# Nanobody interface with an HTH gntR-type domain-containing protein

The target is an HTH gntR-type domain-containing protein from Bacillota.

Target sequence: MLIFLSPQNPIPFYQQIVEQIRNKICSGEMEPHEALPSIRQLAKELTTSVITTKRAYEELEREGLIYTRAGKGSFVSPVDKAARRKAALNALEVRLRGILEEAIASGIEPDEVKDVFLYVLEELRRQ

Starting nanobody, numbered sequentially along the chain: EVQLVESGGGVVQPGGSLRLSCVASRIDVSILSMAWYRQTPGNQRDWLATIFLNGNTQYADSVKGRFTVSRDNAKNTVYLQMNSLRPEDTALYYCRDADLDYWGQGTLVTVSS

The two are predicted to dock like this:
């Protein structure tokens, strides 16, 4: 499994692992029921700790993207691309609503929130 | 609960040196990648240096050759040796667990004549 960890990326390593595996699953690069590397094997490949890879697999399982069978390992969950995309967009909406509500409650004007949001989107698009 | 506590900040003249320490509690620095960041008011935190669990290091171009990150596993402590300090290095310096995203409270470094 090809994953790259960047110390310059402000996202912590466990979350970098989550995002890259989520993208592989949602793009179809990984097939339903495909086995993931063991937590120990992935930690060795990435030169990171077992705690870090365990945390990443726990997050993926919580998101419903993988499932674990005792004694057998972790596997890609059998959901289609449309269902995965719909679930991801719904989760995004929930998180954005929370962030935007907190910003407005802090006294930030809606137009300022819009400008910050568009700035961040444009910055991410250039990456 | 996990804690990272930075110390060693202070006021120093341009060209001077400081060594920052980051003491970890309830987390083992020997099995983590540890990083140093700095922040000036109104700006995002800037990455400076990382020491990986295998002992390899990486540095931002702005500090390469002047700053050295190291660790002492017996003391569960990470260090940032800062040499040839400039006024532009004035900032709040943070220690971070890059793997799991724990942060310290920061220690202030002021470089002024």
């Amino acid at each position: 499994m090809l994953i790259f960890l960047s110390p310059q990326n402000p996202i912590p390593f466990y979350q970098q692992i989550v995002e890259q595996i989520r993208n592989k699953i949602c793009s179809g690069e990984m097939e339903p029921h495909e086995a993931l590397p063991s937590i120990r094997q992935l930690a060795k490949e990435l030169t990171t700790s077992v705690i870090t890879t365990k945390r990443a697999y726990e997050e993926l399982e919580r998101e419903g993207l993988i499932y674990t069978r005792a004694g057998k390992g972790s596997f890609v969950s059998p959901v289609d691309k449309a269902a995965r995309r719909k679930a991801a967009l719904n989760a995004l909406e929930v998180r954005l609503r929370g962030i935007l509500e907190e910003a407005i409650a802090s006294g930030i004007e809606p137009d300022e929130v819009k400008d910050v949001f568009l700035y961040v989107l444009e910055e991410l698009r250039r990456q | 609960e996990v804690q990272l506590v930075e110390s060693g900040g202070g006021v120093v003249q341009p060209g001077g040196s400081l060594r920052l320490s980051c003491v970890a509690s309830r987390i083992d620095v020997s099995i983590l990648s540890m990083a140093w960041y700095r922040q000036t008011p109104g700006n995002q935190r800037d990455w400076l240096a990382t020491i990986f669990l295998n002992g390899n290091t990486q540095y931002a171009d702005s500090v390469k050759g002047r700053f050295t990150v190291s660790r002492d596993n017996a003391k569960n402590t990470v260090y940032l040796q800062m040499n040839s300090l400039r006024p532009e290095d004035t900032a709040l310096y943070y220690c971070r667990d890059a793997d799991l995203d724990y942060w310290g409270q920061g220690t202030l470094v002021t470089v002024s004549s």

All structures and binding effects here come from computation, not measurement.

## CDR3 and CDR1 around target Pro12 and Phe13

Round 1 makes D101G in CDR3, where the binder's Asp101 rests against target Pro12. Applied to this binder, D101G is predicted to be highly beneficial for binding, and the variant becomes the parent sequence. Gly101 only grazes Pro12, but binder Arg96 settles against target Pro10, and Asp99 gains a backbone hydrogen bond with target Phe13. In CDR2, Phe52 loses target Phe13 and Leu53 loses target Thr47. Removing the side chain may let CDR3 seat more closely.

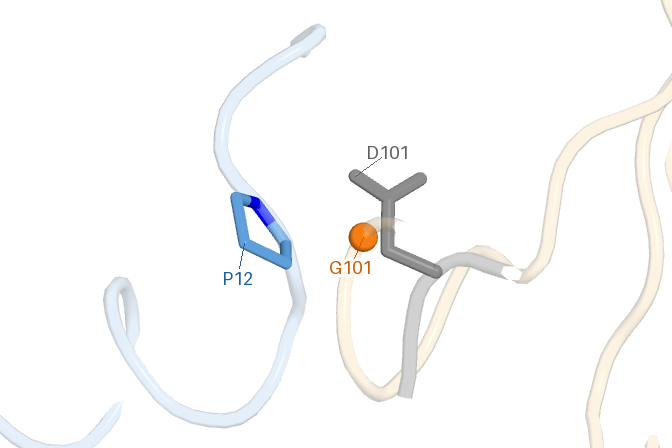
D101G beside target Pro12, with the old side chain in gray, the new residue in orange and target residues in blue. The close-ups each come from a single predicted structure, whose polar contacts are dashed; only those that persist from model to model count as bonds in the text.

Round 2 tries D99Y. Binder Asp99 makes backbone hydrogen bonds with target Phe13 and Tyr14, and also hydrogen-bonds to Thr48 and Thr52. The takeaway is that predicted binding deteriorates sharply. The variant cannot be placed reliably on the target. A bulky ring probably does not fit where a small carboxylate meets the threonines.

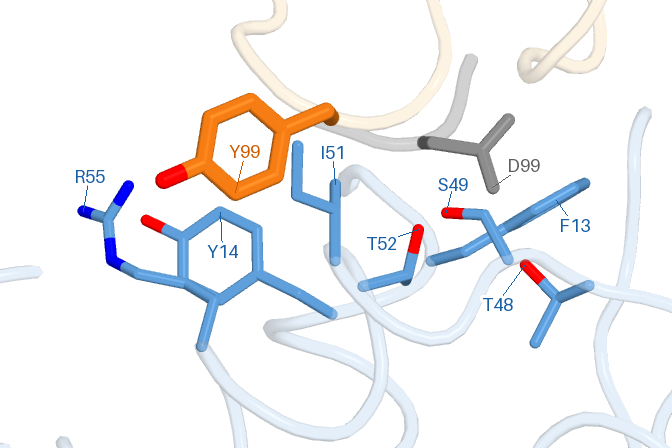
D99Y overlaid on the parent's pose, with target Phe13, Tyr14, Thr48 and Thr52.

Round 3 tests A98K. Binder Ala98 lies against target Phe13 and pairs with its backbone. The computed effect on binding is strongly detrimental. Lys98 keeps those contacts, touches target Pro7 and hydrogen-bonds to the backbone of Pro7 and Asn9. However, both contacts gained in round 1 disappear, and binder Trp47 leaves Pro7. The long side chain may gain its bonds by displacing its neighbors.

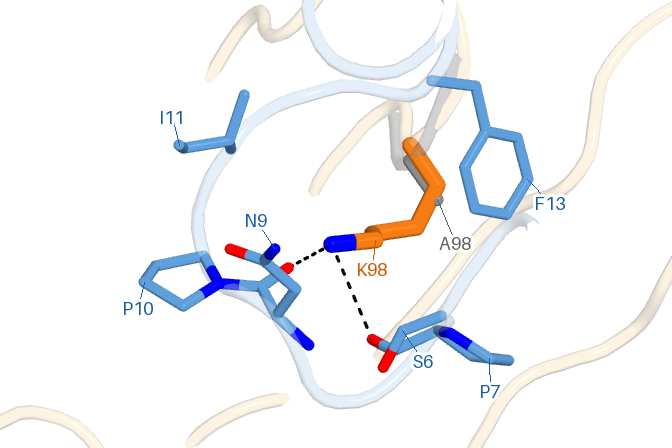
A98K with target Pro7, Asn9, Pro10 and Phe13.

Round 4 makes S33V in CDR1, where Ser33 touches target Phe13. This substitution is predicted to be detrimental to binding. Val33 still meets Phe13, while binder Ile31 gains target Ile51 and binder Asn54 loses target Thr47. The branched side chain may shift how the loops sit.

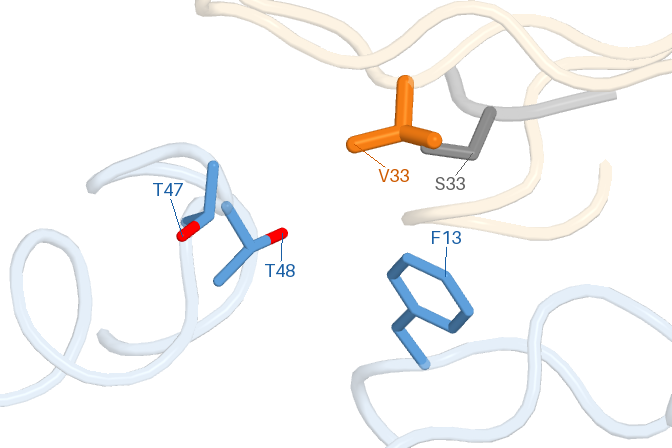
S33V with target Phe13, Thr47 and Thr48.

## CDR3 between target Ile51 and Pro12

Round 5 introduces L100D. Binder Leu100 leans on Ile51 and Arg55 in a target helix. The upshot is that modelled binding deteriorates greatly, and no dependable pose emerges. Although aspartate could in principle pair with arginine, losing the nonpolar surface against Ile51 probably matters more.

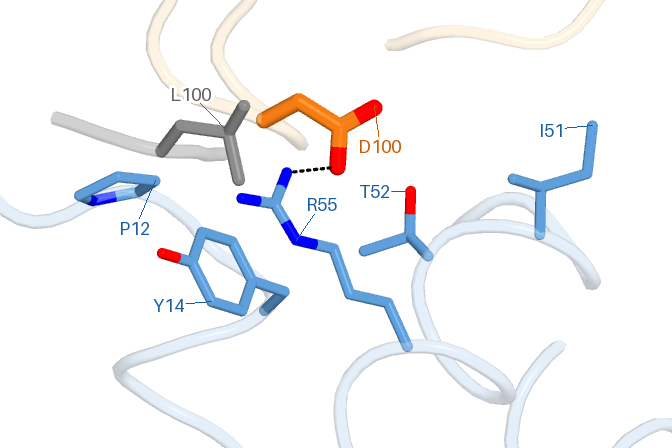
L100D with target Ile51, Thr52 and Arg55.

Round 6 tries G101S at the binder glycine that just brushes target Pro12. Its predicted effect is strongly detrimental. The binder's placement becomes uncertain. Since aspartate also fares much worse than glycine here, the loop may need glycine's backbone freedom or lack room for a side chain.

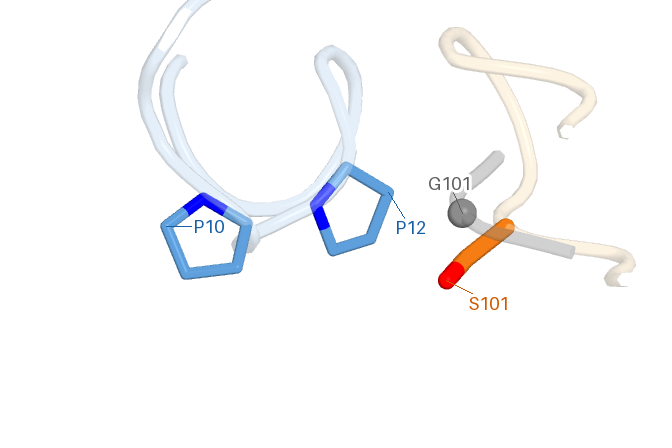
G101S with target Pro10 and Pro12.

## CDR2 against the target loops

Round 7 tests T50L, where binder Thr50 sits against target Pro7. In this binder, T50L is expected to weaken binding. Leu50 touches the same proline, so the contacts do not explain the loss.

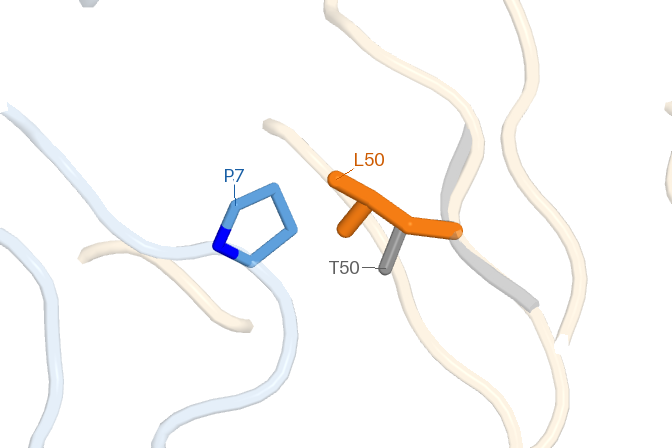
T50L with target Pro7.

Round 8 makes L53E at a binder leucine resting on target Thr48. The takeaway for L53E is a steep fall in predicted binding. Glu53 only skims target Thr48 and Ser49, and binder Asp99 loses its hydrogen bond to target Thr52, though Phe52 regains target Phe13. A charged group likely prefers water to the surface that leucine covers.

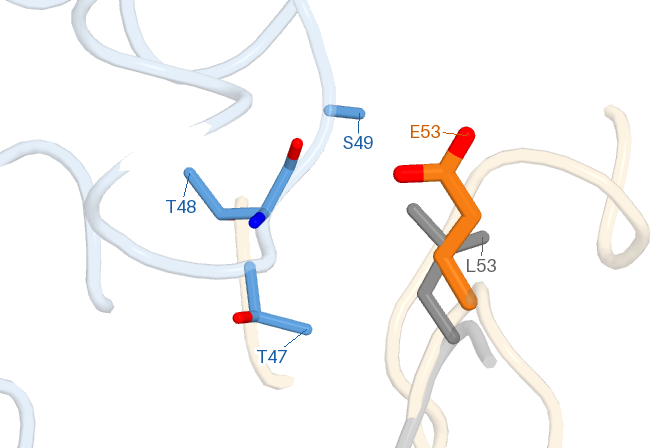
L53E with target Thr47, Thr48 and Ser49.

## CDR3 from the Thr52 helix to the Pro10 loop

Round 9 tries L100W, replacing the binder leucine that contacts target Ile51 and Arg55. The modelled effect on binding is detrimental. Trp100 keeps both contacts and adds a hydrogen bond to target Thr52, while binder Phe52 reaches target Phe13. These gains do not account for the result, though the large ring may be harder to accommodate.

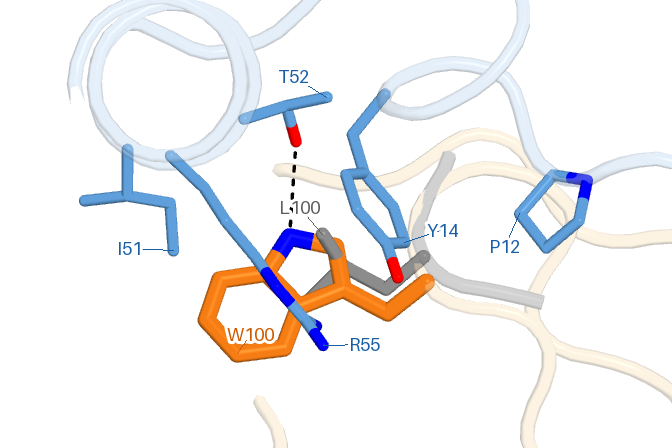
L100W with target Ile51, Thr52 and Arg55.

Round 10 tests D99N at the binder aspartate bonded to target Phe13, Tyr14, Thr48 and Thr52. Applied to the parent sequence, D99N is predicted to impair binding. Asn99 retains these hydrogen bonds and also lies against Phe13. With shape and bonding so similar, the negative charge may be what matters, since a carboxylate generally accepts stronger hydrogen bonds than an amide.

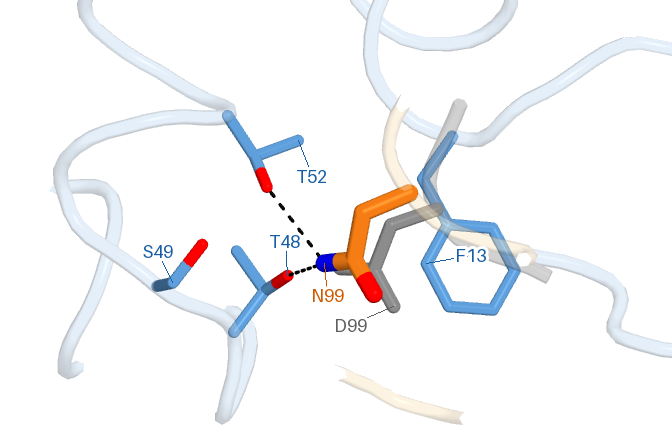
D99N with target Phe13, Thr48, Ser49 and Thr52.

Round 11 introduces R96Y. Binder Arg96 touches target Pro10 and hydrogen-bonds to its backbone. The result is that predicted binding improves, and R96Y joins the parent sequence. Tyr96 preserves the hydrogen bond, and the binder's framework Tyr37 now meets Pro10. Aromatic rings often pair well with proline, which may explain the gain.

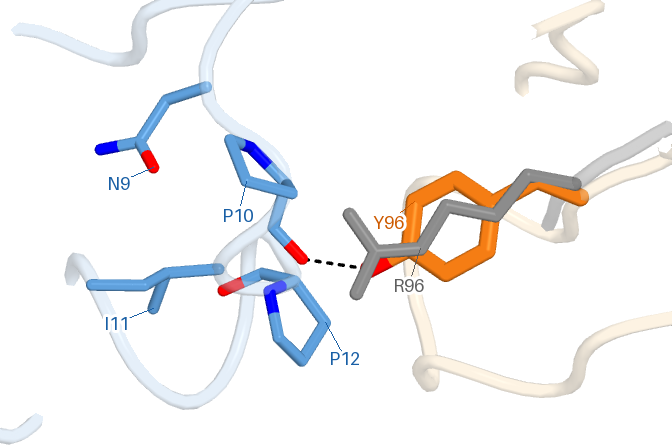
R96Y with target Asn9, Pro10, Ile11 and Pro12.

Round 12 makes G101S with Tyr96 now in place, and with binder Gly101 still in only faint contact with target Pro12. The computed effect is again strongly detrimental. No reliable bound arrangement is found, suggesting that the preference for glycine holds with either arginine or tyrosine at binder position 96.

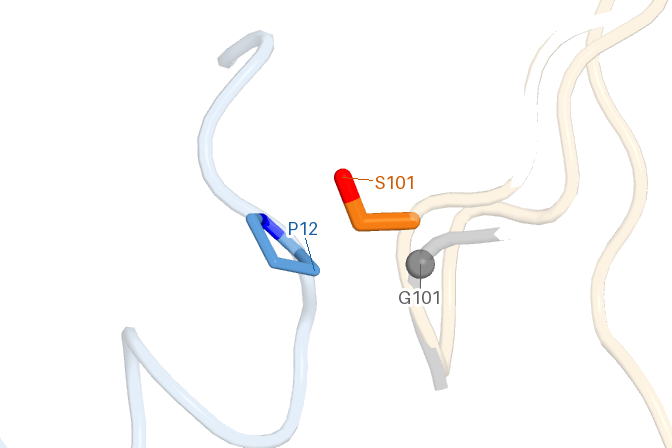
G101S with target Pro12.

Round 13 tries D99E. Binder Asp99 still links the backbone of target Phe13 and Tyr14 with Thr48 and Thr52. This substitution is predicted to benefit binding and is carried forward. Glu99 keeps those hydrogen bonds and now lies against Phe13 instead of Thr52. Target Ser49 gains a hydrogen bond from the backbone of binder Ile31 and a contact with binder Leu53. The extra methylene probably gives better spacing while preserving the charge.

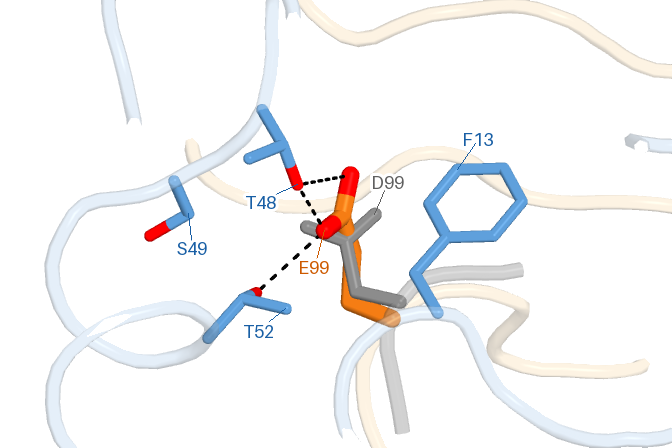
D99E with target Phe13, Thr48, Ser49 and Thr52.

## The target surface from Pro7 to Phe13

Round 14 tests F52L in CDR2, where Phe52 contacts target Pro7. The takeaway is that modelled binding improves, so F52L enters the parent sequence. Leu52 touches both Pro7 and Phe13. Binder Thr50 adds a hydrogen bond to the Pro7 backbone, and binder Gln58 also reaches that proline. The smaller hydrophobic side chain seems to let CDR2 draw closer.

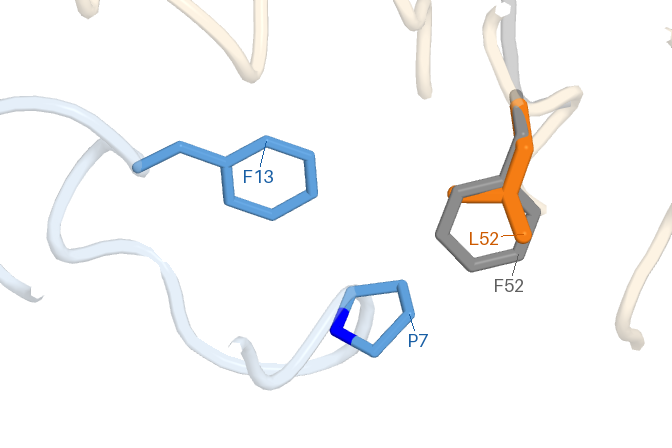
F52L with target Pro7 and Phe13.

Round 15 makes A98D at the binder alanine that touches target Phe13 and bonds to its backbone. The predicted effect on binding is unfavorable. Asp98 keeps both interactions, but binder Leu52 loses Phe13 and Gln58 loses target Pro7. As with lysine, a larger, charged residue here appears to disturb nearby contacts.

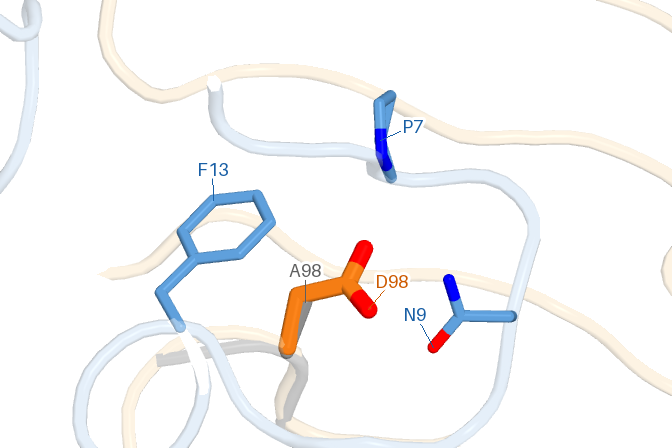
A98D with target Pro7, Asn9 and Phe13.

Round 16 tries Y96I. In the current parent sequence, Tyr96 both rests on target Pro10 and hydrogen-bonds to its backbone. Y96I is predicted to be detrimental to binding. Ile96 makes no consistent contact with the target, presumably because it lacks the reach and hydrogen-bond donor that arginine and tyrosine side chains share.

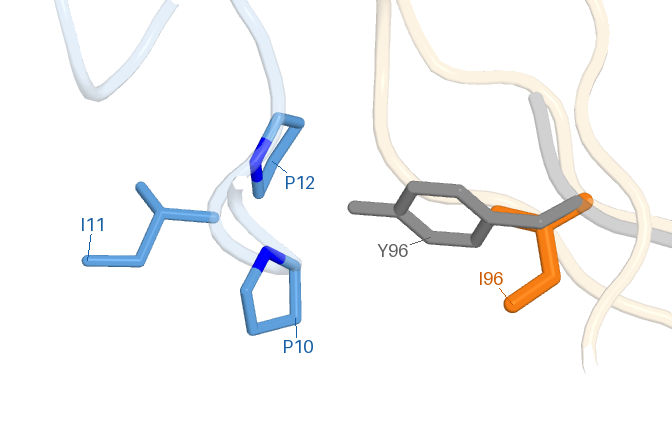
Y96I with target Pro10, Ile11 and Pro12.

## CDR2 at target Thr48 and Ser49

Round 17 introduces L53Y, where binder Leu53 covers target Thr48 and Ser49. The upshot is that computed binding deteriorates. Tyr53 meets the same residues, so the contacts leave the cause unclear.

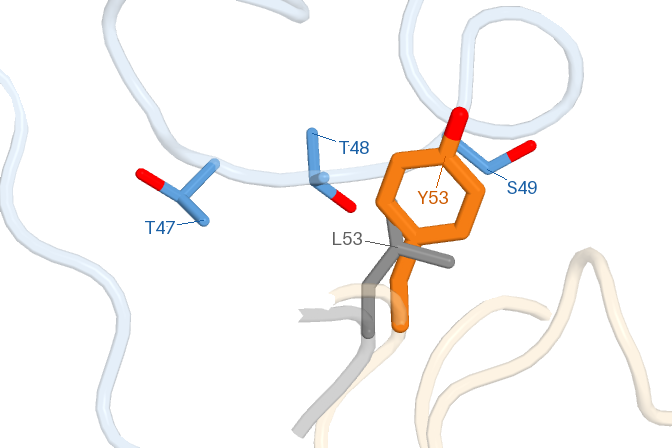
L53Y with target Thr47, Thr48 and Ser49.

Round 18 tests L53H, again starting from binder Leu53 against target Thr48 and Ser49. Its predicted effect on binding is detrimental. His53 keeps Thr48 but loses Ser49. Together with the glutamate and tyrosine variants, this suggests that the site suits an aliphatic side chain better than a polar or aromatic one.

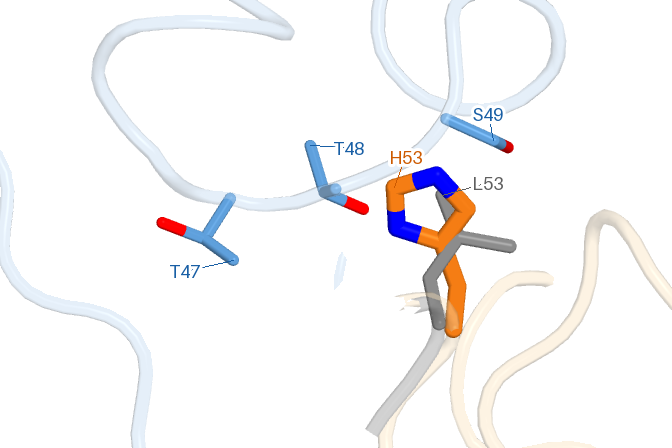
L53H with target Thr47, Thr48 and Ser49.

## The whole interface

The best design carries F52L, R96Y, D99E and D101G. It is predicted to bind far better than the starting nanobody, and its interface is modelled with confidence.

Final sequence: EVQLVESGGGVVQPGGSLRLSCVASRIDVSILSMAWYRQTPGNQRDWLATILLNGNTQYADSVKGRFTVSRDNAKNTVYLQMNSLRPEDTALYYCYDAELGYWGQGTLVTVSS

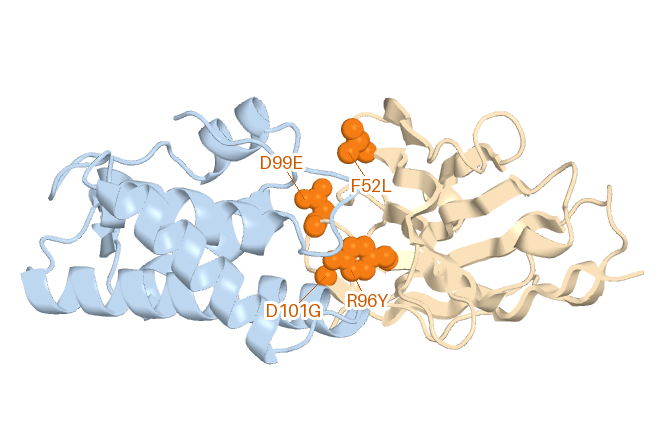
The final complex, with the target in pale blue, the binder in pale orange and side chains that differ from the start as orange spheres.

The predictions favor a binder whose CDR3 bridges the target's Pro10 to Tyr14 stretch and its Thr48 to Thr52 stretch. Binder positions 98 and 99 pair with the target backbone. Among the residues tried, a small alanine does best at 98, and a carboxylate, preferably glutamate, does best at 99, facing the threonines. Position 96 favors a long hydrogen-bond donor, especially tyrosine, for target Pro10. Position 100 favors leucine against target Ile51, and 101 strongly favors glycine.

Outside CDR3, the predictions favor leucine at binder position 52 for target Pro7 and Phe13, leucine at 53 for target Thr48 and Ser49, and the binder's small, hydroxyl-bearing Ser33 and Thr50. They argue against charge at 98, acids at 53 and 100, loss of the charge at 99, and aromatic rings at 52, 53, 99 and 100. An extra hydrogen bond is not enough to justify a larger side chain, as both Lys98 and Trp100 add bonding yet lower predicted binding.